The starting design was a 94-residue minibinder that laid two helices across the strands and loops of its target, a DUF2604 domain-containing protein from Nitrososphaeria.

Target sequence: MSSQSSNQDTRGNTPRFQVIFVIQGREFPVTVNANQAIRGAVQQALHDSGNQGSADGWQLRTEDGHLLDLQQSFESQGITSTVKLFLSKGAGRGG

Starting binder: QEEEGEQEGEEEEEEEEEELERLVEILERRAIKLQRENYKLNQFLKKIFEKAGPGAKKALKKIEKKIQKKIKENDKIMDRIEELLEELEKIMNQ

Here is the predicted structure of the unmutated complex.
Amino acid sequence: MSSQSSNQDTRGNTPRFQVIFVIQGREFPVTVNANQAIRGAVQQALHDSGNQGSADGWQLRTEDGHLLDLQQSFESQGITSTVKLFLSKGAGRGG
Amino acid sequence: QEEEGEQEGEEEEEEEEEELERLVEILERRAIKLQRENYKLNQFLKKIFEKAGPGAKKALKKIEKKIQKKIKENDKIMDRIEELLEELEKIMNQ
């Protein structure tokens, strides 16, 4: 298990930053890489808030209300530094 | 007669689906507003306690109690909205 440290130091060297997920009015910070998919960070925030695991049925919005696509990376949606993002439950049909 | 029945049924089904989608949107917007209110209330509490001197702490505790009660009321409403959204999802997907 120690072999991963010798050849992977350069591959994991992307800048990390904090996204503050707001769930039911409370903050849940998650450290992320700009190139990771948003869904994984949302699942972590939901777990931290005590909500059960899946991001399915949840909607993520910027402070000004712009809906984000959880399947995309943070950077592909213009998120590369510390930001507050708001999670709320939806109905699945969208709307 | 059968043609009229099919046309009327399709129009009613489309109107019903549109009404359900409007209800979902209303509930989602309502939950978002409640979340934003609770966020602002939590930030207000954090700020006033950070800035308060020792002589104001007792009065701030009374204010905190009222604000926490409002936050809990909003949480209950958000929980009910989430339950309704789950029920509406089932109806719309059947």

On the binder's first helix, Gln35, Arg36 and Tyr39 gathered around target Phe86, with Gln35 and Tyr39 also reaching the target segment from Val22 to Glu27. The second helix ran past target Gln24 and along the glycine-rich tail that follows target Lys89. All structures and outcomes here were computed, so each verdict reflects a predicted interface and not a measured affinity. Every variant was made from the best design so far, called the template, and compared with it.

Changing binder Gln35 to Leu was expected to hurt badly. The glutamine had rested against target Val22, Gln24 and Phe86 while hydrogen bonding to the backbone of Ile23, Gln24 and Leu87. With leucine, the binder could not be placed reliably. A hydrocarbon side chain probably left those backbone groups covered but without polar partners.

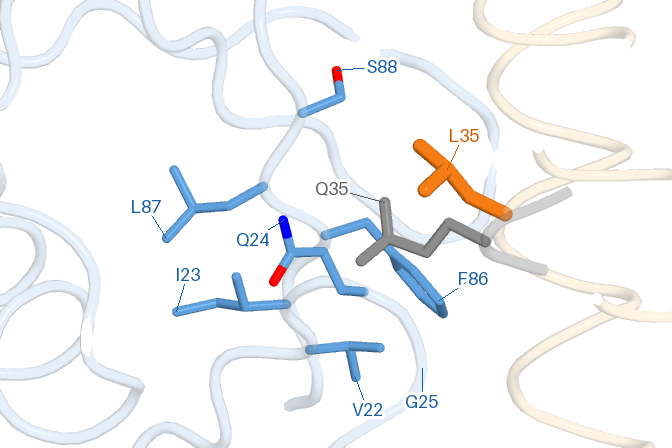
Binder Gln35 to Leu, with the old side chain in gray, the new one in orange, and target residues including Ile23, Gln24 and Leu87 in blue. Dashes in these pictures mark polar contacts in a single prediction; some don't hold up in repeat predictions, and the text doesn't count them.

Binder Tyr39 to Ala was expected to hurt severely. The tyrosine had lain against target Val22, Gly25, Glu27, Lys84 and Phe86, with hydrogen bonds to Glu27 and Lys84. The variant gave no dependable model of the complex, presumably because a methyl group covered too little of this broad patch.

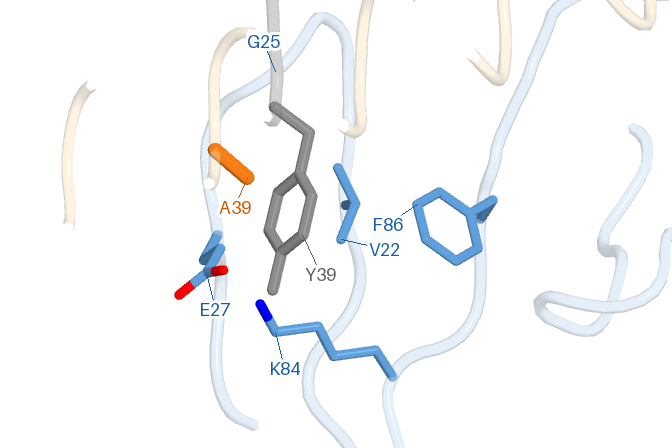
Binder Tyr39 to Ala, beside target Val22, Glu27, Lys84 and Phe86.

On the binder's second helix, Leu85 to Arg was expected to hurt. Leucine had touched target Gly90. Arginine kept that contact, hydrogen bonded to the Gly90 backbone and reached Lys89. Elsewhere, however, the salt bridges from binder Glu21 to target Arg93 and from binder Glu86 to target Lys89 disappeared, as did the hydrogen bond from binder Glu82 to target Gln24. A positive charge beside this basic tail may have disturbed more than it added.

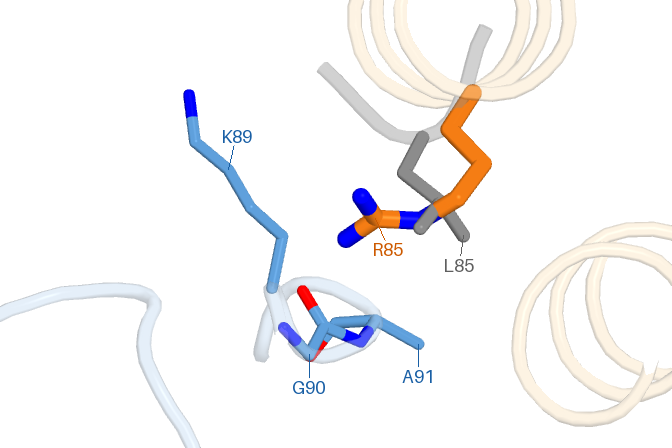
Binder Leu85 to Arg, with target Lys89, Gly90 and Ala91.

Lengthening binder Asp79 to Glu, also on the second helix, was expected to help. Aspartate had only grazed target Gln24, and glutamate made no persistent contact, so the contacts did not explain the gain. Glutamate's greater preference for helices may have contributed. The mutation was carried into the template.

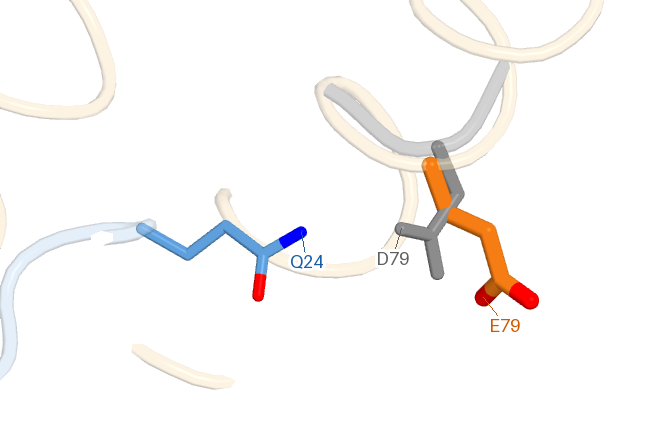
Binder Asp79 to Glu, near target Gln24.

The variant taking binder Glu28 to Tyr was expected to hurt greatly. From the first helix, glutamate had hydrogen bonded to target Gln59 and the backbone of Ala91 while leaning on Gly90. With tyrosine, the docking became uncertain. A bulky ring may have been unable to reproduce this polar link between the target's strand and its tail.

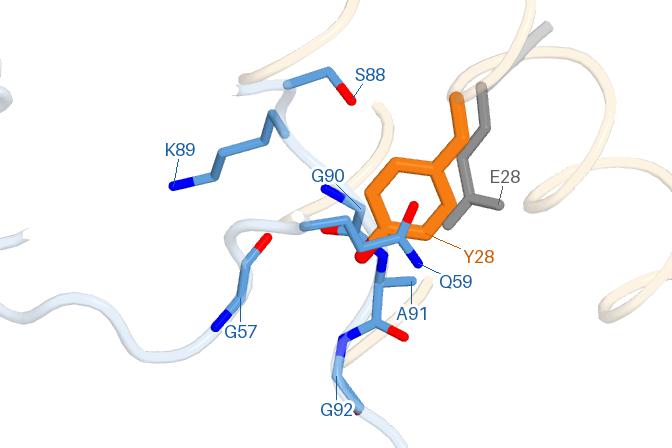
Binder Glu28 to Tyr, overlaid on the template's pose, with target Gln59, Gly90 and Ala91.

Mutating binder Glu82 to Pro was expected to hurt by a wide margin. Glutamate had hydrogen bonded to target Gln24 and lain alongside Lys89, whereas the variant found no trustworthy position on the target. Proline removed the polar group and may also have distorted the second helix.

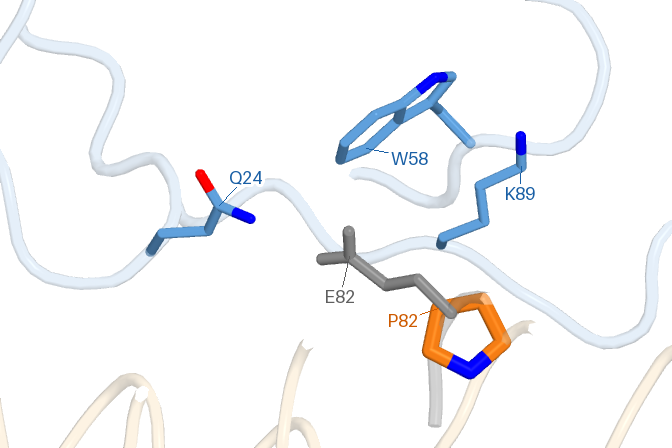
Binder Glu82 to Pro, with target Gln24, Trp58 and Lys89.

A helical turn away, binder Met78 to Phe was expected to hurt substantially. Methionine had nestled against target Gln24, and with phenylalanine the complex was no longer predicted with confidence. Both residues are hydrophobic, which suggested that the slender, flexible shape of methionine mattered here.

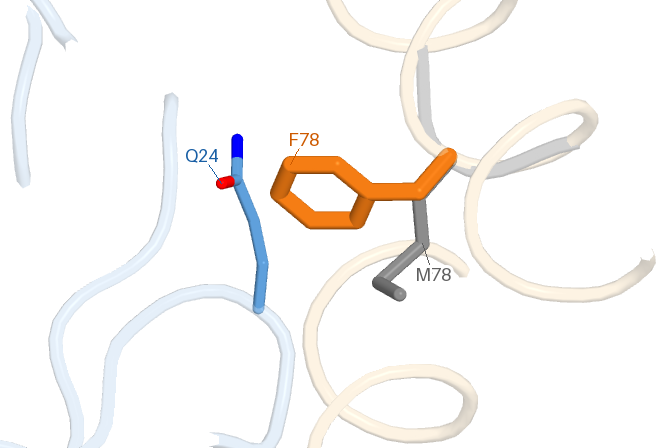
Binder Met78 to Phe, superimposed on the template's pose beside target Gln24.

Binder Glu82 to Phe was expected to hurt heavily. The ring still touched target Lys89 but could not supply the hydrogen bond to Gln24. Binder Met78 also lost target Gln24 and binder Glu86 lost target Lys89, although binder Leu85 gained target Ala91. Because phenylalanine fits a helix far better than proline, the two results together pointed to a need for glutamate's polar contact.

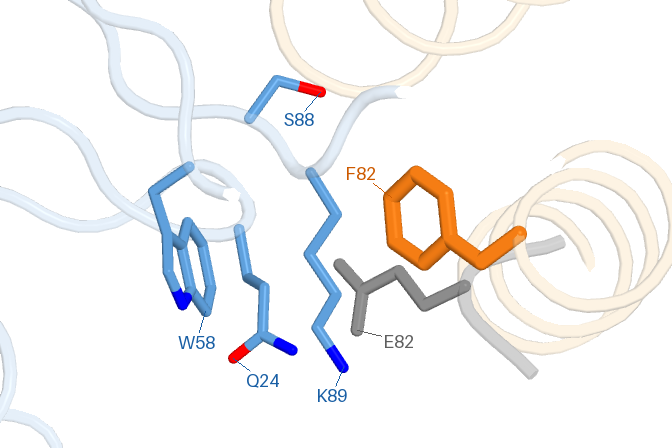
Binder Glu82 to Phe, with target Gln24, Trp58, Ser88 and Lys89.

Shortening binder Gln35 to Asn was expected to help. Asparagine stayed against target Val22 and kept the hydrogen bonds to the backbone of Gln24 and Leu87. It traded the Ile23 backbone bond for bonds to the backbone of Val22 and Gly25, and gave up the packing against Gln24 and Phe86. The shorter amide apparently matched this cluster of backbone groups more closely. Asn35 joined Glu79 in the template.

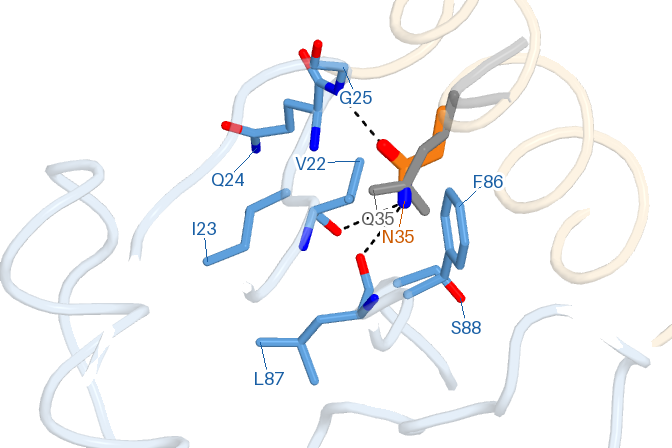
Binder Gln35 to Asn, among target Val22, Ile23, Gln24, Gly25 and Leu87.

Reversing a charge on the first helix, binder Glu25 to Lys, was expected to make little difference. Neither side chain held a lasting contact with the target. At the binder's far end, Met92 lost its contact with target Arg93, and binder Asn93 lost a hydrogen bond to the backbone of target Gly92, seemingly at little cost. The template kept Glu25.

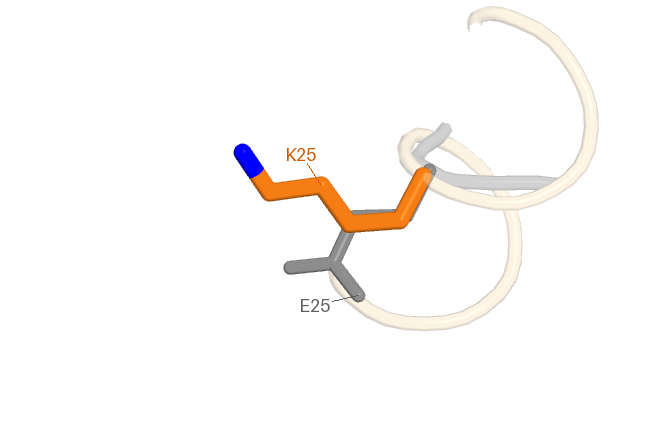
Binder Glu25 to Lys, with no target residue near enough to be drawn.

Binder Tyr39 to Phe was expected neither to help nor to hurt. Removing the hydroxyl ended the hydrogen bonds to target Glu27 and Lys84, but the ring still covered both residues along with Val22, Gly25 and Phe86. Set beside the alanine result, this implied that the ring did most of the work. Tyrosine stayed in the template.

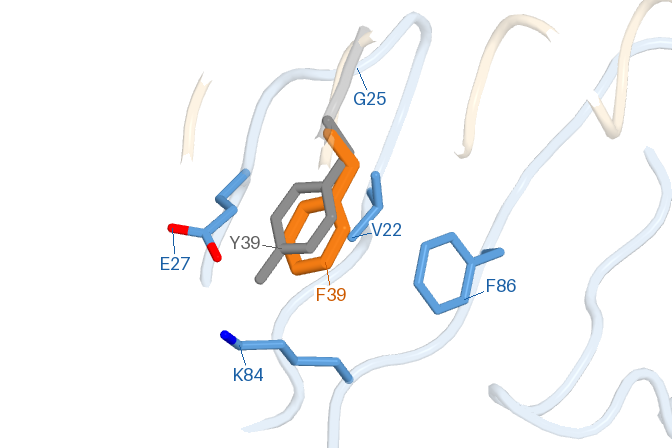
Binder Tyr39 to Phe, with target Val22, Gly25, Glu27, Lys84 and Phe86.

At the same position, Tyr39 to Lys was expected to hurt sharply. The aromatic contacts gave way to a complex too uncertain to interpret. Lysine could in principle have paired with target Glu27, but it probably lacked the flat surface suited to Val22 and Phe86, and target Lys84 may have repelled it.

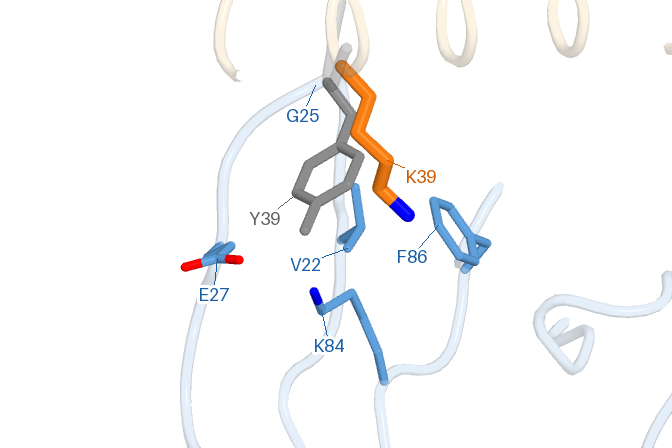
Binder Tyr39 to Lys, laid onto the template's pose, with target Val22, Glu27, Lys84 and Phe86.

Near the end of the second helix, binder Glu89 to Leu was expected to hurt. Glutamate had touched target Ala91 and Gly92, while leucine reached only Ala91. Binder Met92 and Asn93 also lost their respective contacts with target Arg93 and Gly92. Those same losses had been tolerated with Glu25 to Lys, so the likelier cause was local, perhaps a poor match between leucine and the polar backbone of the tail.

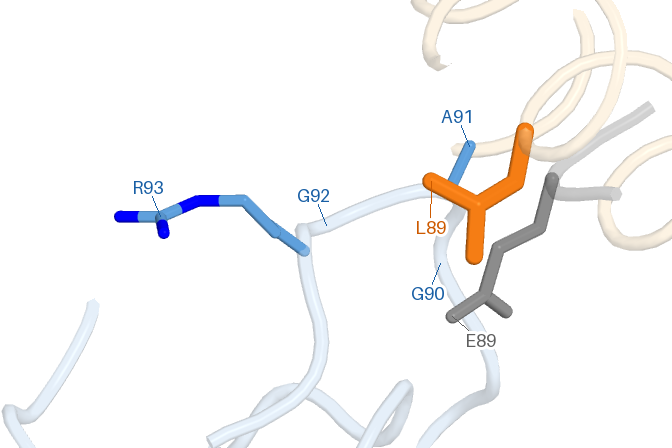
Binder Glu89 to Leu, along target Gly90, Ala91, Gly92 and Arg93.

Switching binder Asn35 to Phe was expected to hurt a great deal. Asparagine had hydrogen bonded to the backbone of target Val22, Gln24, Gly25 and Leu87, and no credible arrangement emerged with the ring in its place. Like leucine, phenylalanine offered these groups no polar partner, and its bulk probably added crowding.

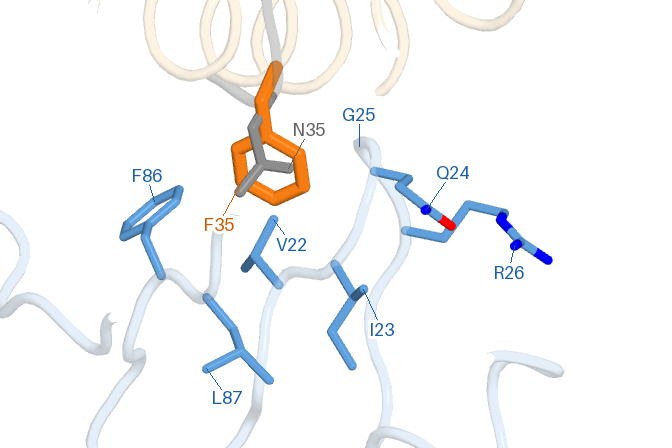
Binder Asn35 to Phe, overlaid on the template's pose, with target Val22, Gln24, Gly25 and Leu87.

The effect of binder Arg36 to His was expected to be roughly neutral. Arginine had hydrogen bonded to the backbone of target Thr62 and Glu63 and rested on Glu63 and Phe86. Histidine preserved only the packing, which suggested that those hydrogen bonds were dispensable. The template was unchanged.

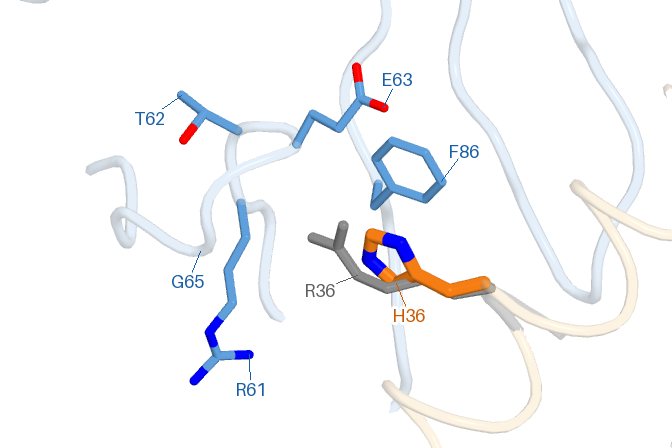
Binder Arg36 to His, with target Thr62, Glu63 and Phe86.

Binder Arg36 to Tyr was expected to leave binding about the same. Tyrosine kept the contacts with target Glu63 and Phe86 and replaced arginine's backbone bonds with a hydrogen bond to Glu63, while binder Tyr39 lost its bond to target Glu27. The position seemed to accept varied side chains able to cover this surface. Arg36 was retained.

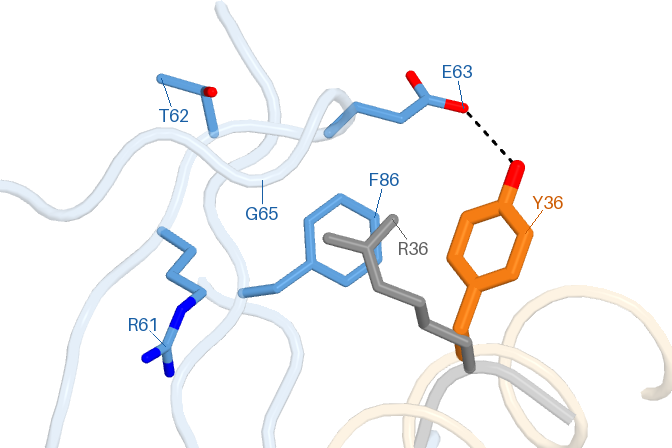
Binder Arg36 to Tyr, beside target Arg61, Thr62, Glu63 and Phe86.

The best design overall carried Asp79 to Glu and Gln35 to Asn. Together they were expected to help greatly relative to the start, and the interface was predicted with confidence.

Final binder: QEEEGEQEGEEEEEEEEEELERLVEILERRAIKLNRENYKLNQFLKKIFEKAGPGAKKALKKIEKKIQKKIKENDKIMERIEELLEELEKIMNQ

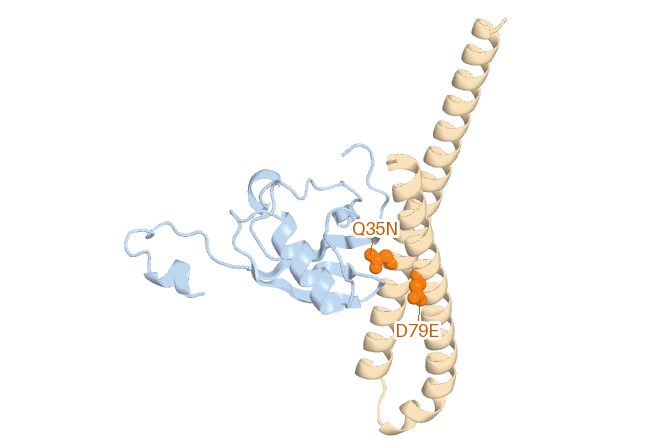
The whole final complex, with the target in pale blue, the binder in pale orange, and binder Asn35 and Glu79 as orange spheres.

On the binder's first helix, the predictions favored an amide at position 35, asparagine over glutamine, to meet the target backbone around Gln24 and Leu87. They also favored an aromatic ring at position 39, either tyrosine or phenylalanine, over target Val22 and Phe86, and glutamate at position 28 beside target Gln59. Binder position 36 accepted arginine, histidine or tyrosine, and position 25 tolerated either charge.

On the second helix, the predictions favored flexible Met78 and polar Glu82 against target Gln24, with binder Leu85 and Glu89 along the target's tail. Glutamate was preferred to aspartate at position 79 despite making no stable contact. The binder changes to avoid were hydrophobic replacements at 35, 82 and 89, aromatic bulk at 28 and 78, a small or positively charged residue at 39, arginine at 85, and proline at 82.